Changing a minibinder against archaeal ribosomal protein uL15/eL18

The target was a large ribosomal subunit protein uL15/eL18 domain-containing protein from Archaea.

Target sequence: MVKFMKITPERKDIRDAISMLSEMSKGENAKPVAKKLYSLIAVPKRRRVSVNLYKIDKYTKEGDNVIVPGKVLSIGSLSHKVNIAALEFSGSALERISKAGSSTSTIKEMVSKKNVRIII

Starting binder: NNHYSKDMTKAEIKREMKRVFDEIVYLDDILERMLLSGYDEDDFDRPLREHRQAIRDYIRLERLLAAA

All structures and outcomes here were predicted rather than measured, and real binding may differ.

1. The first change was E62K, in the binder's second helix, where the glutamate formed a salt bridge with target R96. The prediction was a probable impairment of binding, so the starting design remained the baseline. The lysine put a positive charge beside that arginine, and the binder shifted on the target. Repulsion in place of attraction was the likely cause.

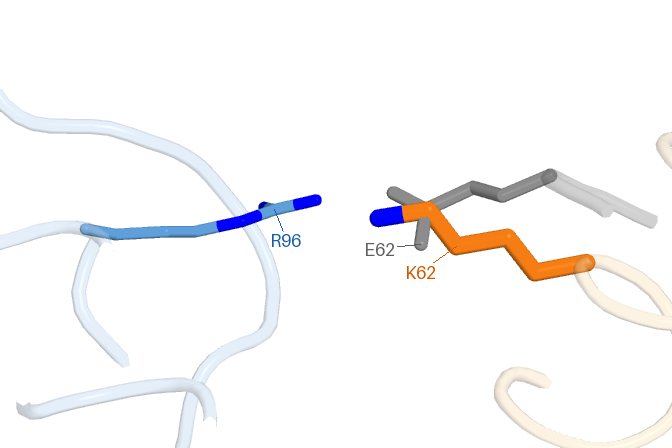
E62K beside target R96, with the old side chain in gray, the new one in orange and target residues in blue. These views use one predicted model apiece and draw its polar contacts as dashes; only those that persist from model to model count as bonds in the text.

2. F21L changed a phenylalanine in the binder's first helix that rested against target Y54 and I75. Its predicted effect was to weaken binding greatly, and it was dropped. The mutant could not be placed reliably on the target. Leucine is hydrophobic too, so the size and flat shape of the ring probably mattered.

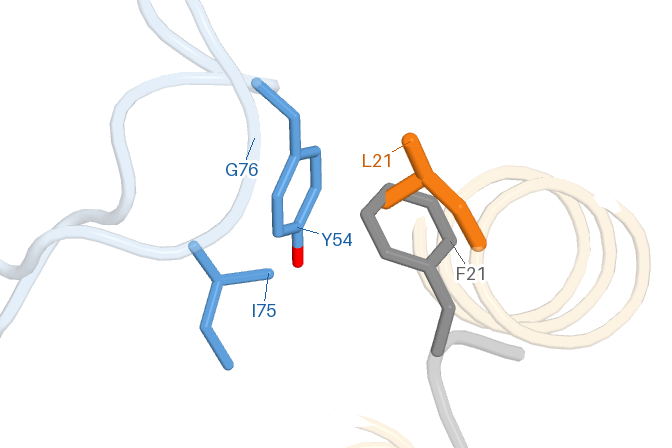
F21L with target Y54, I75 and G76.

3. I24R replaced a first-helix isoleucine that lay against target I75. With I24R in place, predicted binding fell steeply, and the baseline stood. No dependable bound arrangement emerged, perhaps because a long, charged side chain was a poor partner for that nonpolar spot.

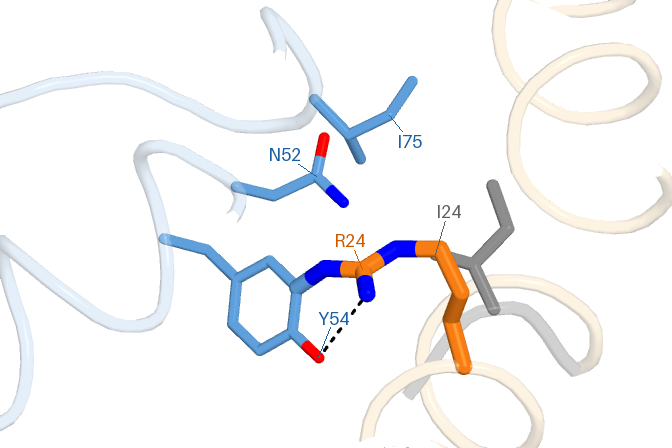
I24R near target N52, Y54 and I75.

4. This mutant combined D28N and E32L in the first helix with I55H in the second. Binder D28 had hydrogen-bonded to target N52 and Y54 and leaned on the tyrosine, binder E32 had a salt bridge to target K55, and binder I55 touched target I75. By the model's reckoning, the mutant was a far weaker binder than the baseline, and it was discarded. Its position on the target was uncertain. Losing two negative charges or making a hydrophobic contact more polar could have hurt, but no single change could be blamed.

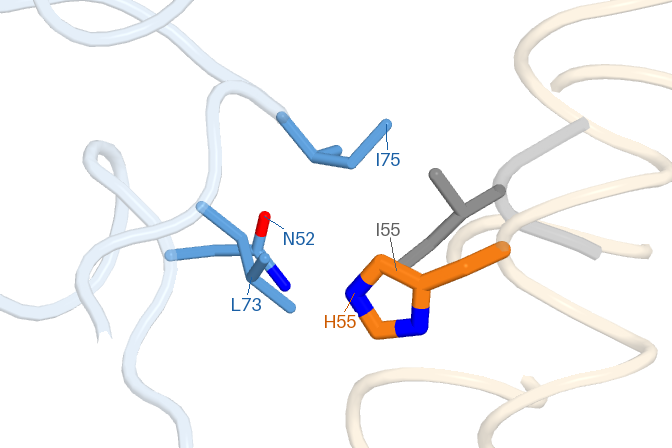
I55H among target N52, L73 and I75.

5. I59L altered a second-helix isoleucine that only grazed target S74 and I75. With I59L, the binder was predicted to grip the target better, and this mutant became the baseline. The leucine settled against target I75. It branches farther from the backbone than isoleucine, which plausibly brought the same hydrophobic bulk within better reach.

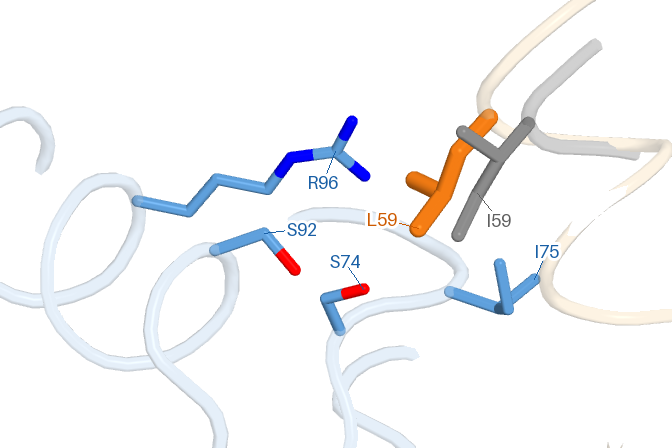
I59L with target S74, I75, S92 and R96.

6. V25L and L35I came together in the first helix, where the valine met target Y54 and the leucine met target R47 and V49. A large impairment of binding was predicted, and the pair was not kept. Binder L25 still reached the tyrosine, but binder I35 only brushed target L40 and V49. Binder I24 lost target I75, and binder D28 lost its hydrogen bond to target N52 and its packing against target Y54. Together the changes seemed to loosen the fit along the helix.

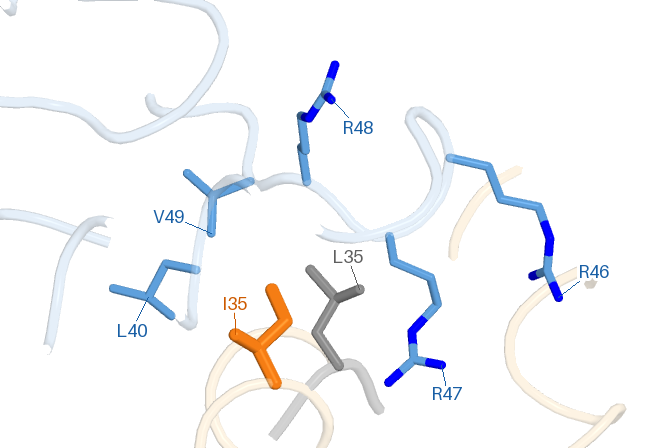
L35I near target L40, R47 and V49.

7. E41R and E62D changed two binder glutamates: one in the loop, by now only skimming target R46 and R47, and the one paired with target R96. Their computed effect was to weaken binding, so the baseline held. Binder D62 kept the salt bridge, while binder R41 lay against target R47 and hydrogen-bonded to the backbone of target R48. Binder D40 and D42 gained salt bridges to target R47 and R46, respectively. These gains may have been outweighed as binder L35 left target R47 and V49 and binder D28 lost its bond to target N52.

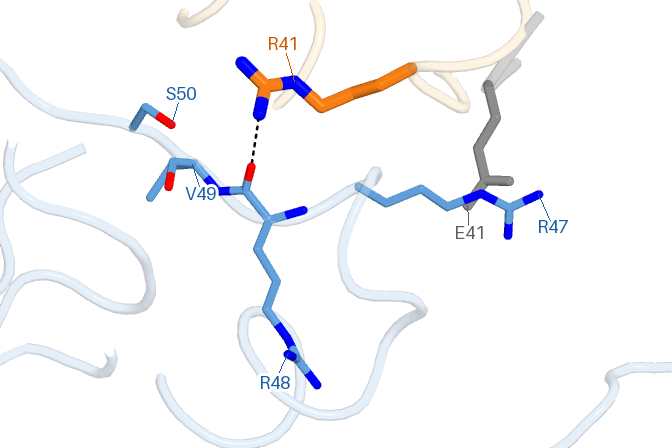
E41R with target R47, R48, V49 and S50, the old binder overlaid on the new pose.

8. L35I was paired with E41D. Binder L35 rested on target R47 and V49, while binder E41 hardly reached target R46 and R47. With both changes in place, predicted binding rose, and they joined I59L in the baseline. The isoleucine kept the leucine's partners, and the aspartate lay against target R46 in a salt bridge. Binder L48 also gained that arginine, though binder D28 lost its packing against target Y54. Better charge pairing was a plausible reason, but neither change was tested alone.

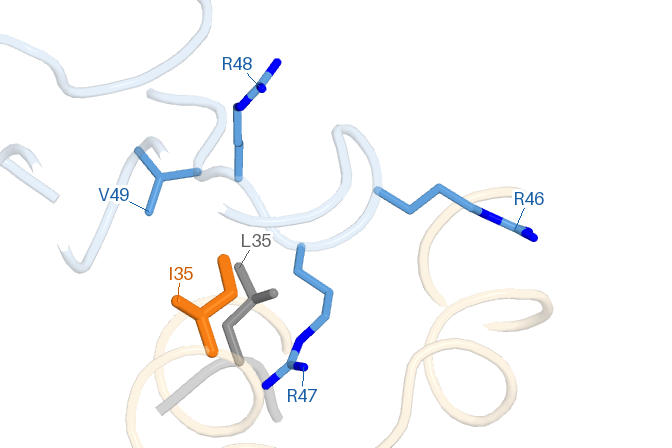
L35I beside target R46, R47, R48 and V49.

9. This mutant carried G38D in the loop and D57E and L59I in the second helix. Binder G38 and D57 had no lasting target contact, whereas binder L59 touched target I75. The model judged it a weaker binder than the baseline, and it was set aside. The new acidic residues found no steady partners, and the restored isoleucine again only grazed target S74 and I75. Given mutant 5, that reversal was the likeliest cause.

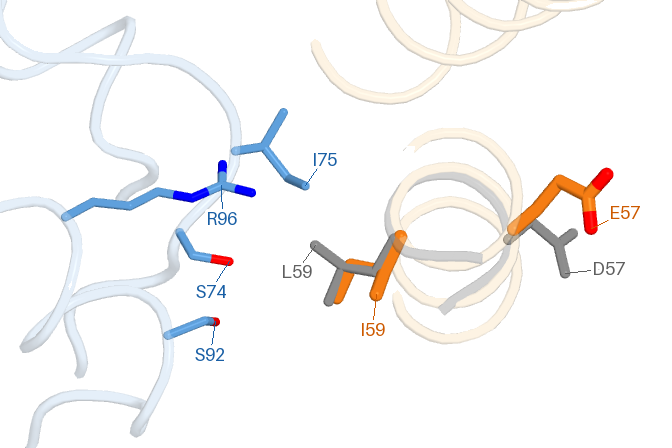
L59I and D57E with target S74, I75, S92 and R96.

10. F44Q, L48F and L59Q changed second-helix residues that lay against target R47, R46 and I75, respectively. With these, the binder was expected to grip about as well as before, and the baseline was retained. The binder shifted, with its Q44 hydrogen-bonding to target R47, its F48 resting on that arginine and its Q59 lacking a steady partner. Binder D45 gained a salt bridge to target R47, while binder I24 lost target I75. Gains and losses apparently cancelled.

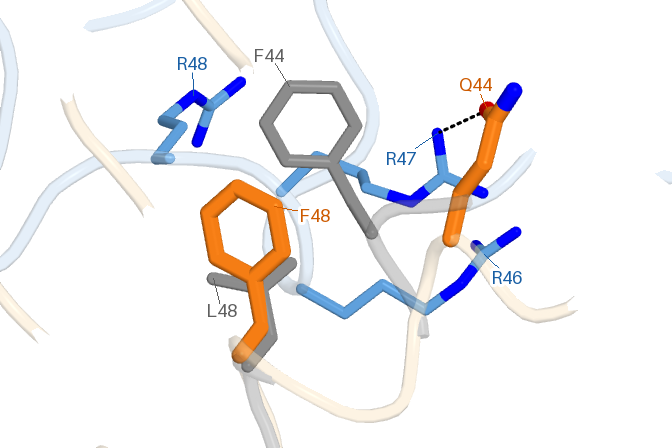
L48F and F44Q near target R46, R47 and R48, the old binder overlaid on the new pose.

11. F21N and D28E replaced the binder ring that met target Y54 and I75 and the aspartate that hydrogen-bonded to target N52 and Y54. The forecast was a severe impairment of binding, and both were dropped. No trustworthy placement was found. Losing the ring may have been enough, as in mutant 2, leaving the effect of the longer acid unknown.

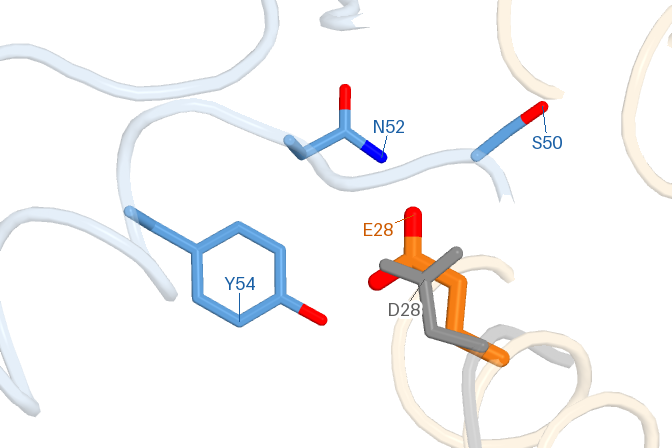
D28E with target S50, N52 and Y54, the mutant overlaid on the earlier design's pose.

12. F21I exchanged the same ring, which spanned target Y54 and I75, for a branched aliphatic side chain. What this did to modelled binding was weaken it sharply, so the phenylalanine stayed. The isoleucine reached target I75 but not Y54. Farther away, binder D28 lost its bond to target N52, and binder I35 left target R47. The ring appeared to help seat the whole helix.

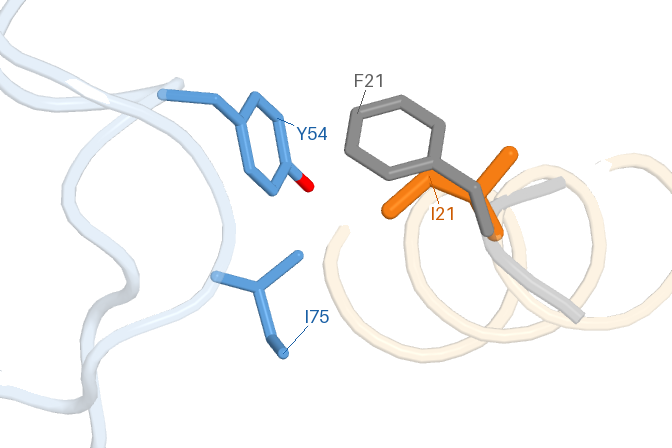
F21I beside target Y54 and I75.

13. V25L and R33F in the first helix were combined with H51W in the second. Binder V25 touched target Y54, binder R33 had no steady partner, and binder H51 just brushed target N52 and L73. With these in place, computed binding fell a long way, and the baseline was unchanged. The leucine kept target Y54, the phenylalanine found no lasting contact, and the tryptophan pressed against target S50 and L73. However, binder I24, D28 and I35 lost their respective contacts with target I75, N52 and R47. The added bulk may have disturbed the fit.

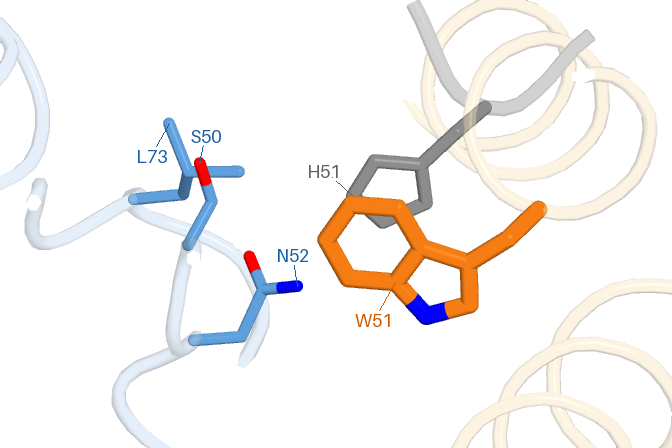
H51W among target S50, N52 and L73.

14. L48F was made alone, at the binder leucine that lay against target R46. By the model's estimate, this mutant bound more weakly than the baseline, and it was not adopted. The ring scarcely met the arginine, although binder D28 regained its packing against target Y54. In this arrangement, leucine apparently fitted the spot better.

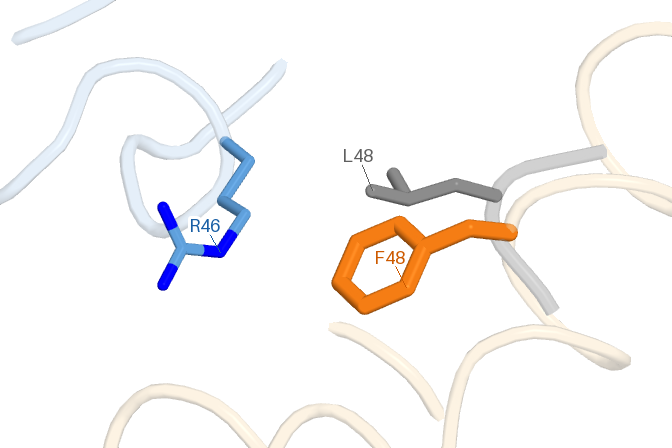
L48F next to target R46.

15. F44Q was also made alone, replacing the binder ring that rested on target R47. With F44Q, the binder's predicted grip was worse, and the phenylalanine was kept. The glutamine only skimmed target R46 and R47, while binder I35 lost target R47 and binder L48 lost target R46. Here the ring probably helped hold the arginines against their other partners.

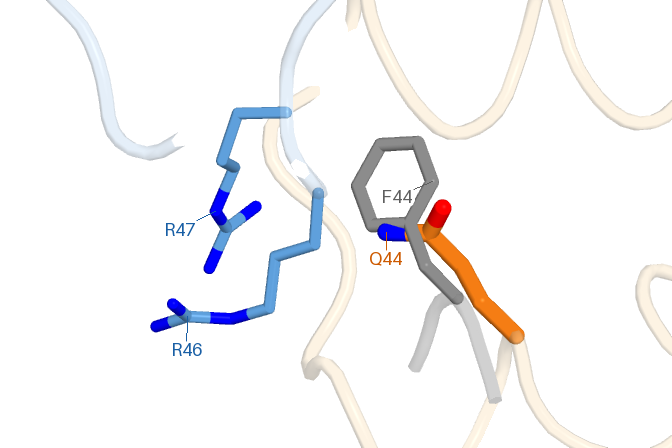
F44Q beside target R46 and R47.

16. I24L, V25L and L48F changed binder residues that touched target I75, Y54 and R46, respectively. The prediction was a probable improvement in binding, and all three entered the baseline. The binder shifted, with its L24 only grazing target Y54 and I75, its L25 on target Y54 and its F48 on target R47. Binder D45 gained a salt bridge to target R47, binder I35 moved from target R47 and V49 to I120, and binder D28 traded its bond to target N52 for packing against target Y54. Since L48F alone had hurt, the benefit probably depended on the combination and its new seating.

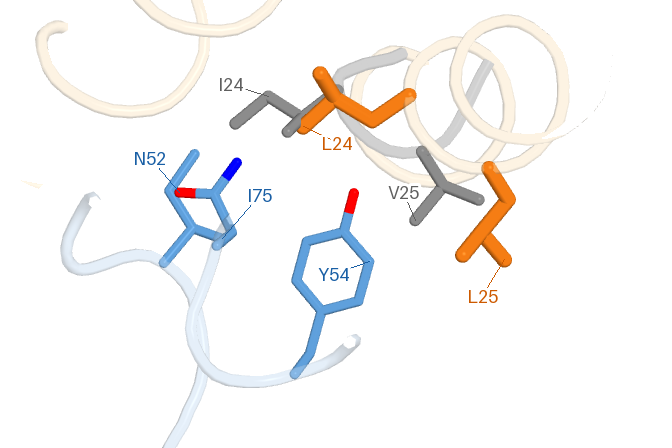
I24L and V25L with target N52, Y54 and I75.

17. N2H, near the binder's amino terminus, accompanied F44Q. The asparagine had no steady target contact, and the phenylalanine still lay against target R47. With both in place, predicted binding stayed about level, and neither was carried forward. Neither new residue held a lasting contact. The ring seemed to matter less than in mutant 15, perhaps because binder F48 and D45 now engaged the same arginine.

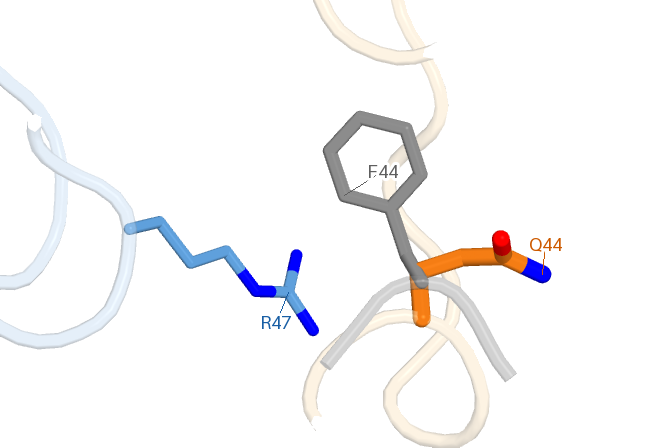
F44Q near target R47.

18. I35T and L36F changed neighbouring first-helix residues that both rested on target I120. The model rated this mutant a weaker binder than the baseline, and it was discarded. The threonine kept its contact, but the phenylalanine made no steady one. Reduced hydrophobic cover of target I120 was a reasonable explanation, though the two changes could not be separated.

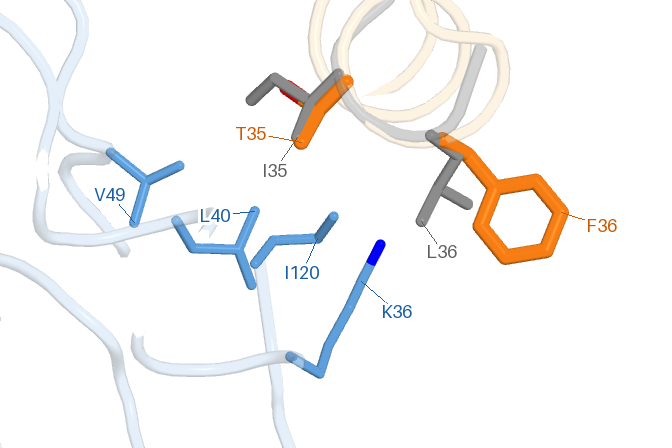
I35T and L36F with target K36, L40, V49 and I120.

The best design overall was mutant 16, which carried I24L, V25L, L35I, E41D, L48F and I59L. It was predicted to bind far better than the starting design, and its interface was modelled with confidence.

Final binder: NNHYSKDMTKAEIKREMKRVFDELLYLDDILERMILSGYDDDDFDRPFREHRQAIRDYLRLERLLAAA

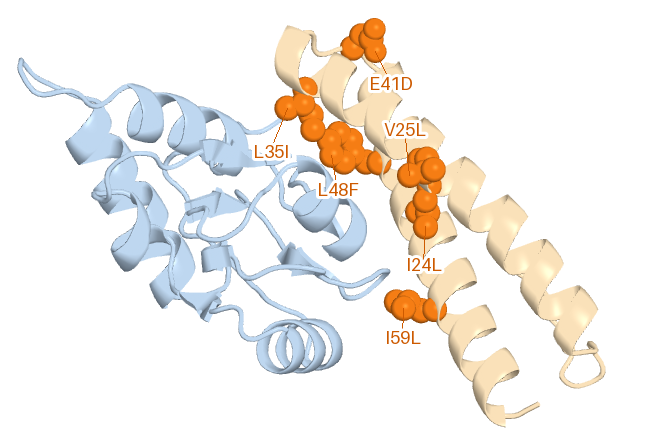
The whole final complex, with the target in pale blue, the binder in pale orange and the side chains that differ from the start as orange spheres.

The predictions favored hydrophobic cover over target Y54 and I75. That meant phenylalanine at binder position 21 to span both, supported by binder L25 on the tyrosine and binder I55, Y58 and L59 on the isoleucine. At binder position 59, leucine did better than isoleucine. Aliphatic side chains at binder positions 35 and 36 covered a second nonpolar spot, target I120.

Around these patches, the predictions favored acids facing the target's positive charges: binder E32 at target K55, binder E62 at target R96, binder D40 at target R47, and binder D45 at target R46 and R47. The rings of binder F44 and F48 also lay against target R47, though the first seemed dispensable in the final arrangement. Hydrogen bonds ran from binder D28 to target Y54 and from binder R52 to the backbone of target R46.

The predictions argued against aliphatic replacements for binder F21, arginine at binder position 24 and lysine opposite target R96. They also cautioned against judging a change outside its context, since V25L, L35I and L48F each appeared both in mutants predicted to bind worse and in the best design.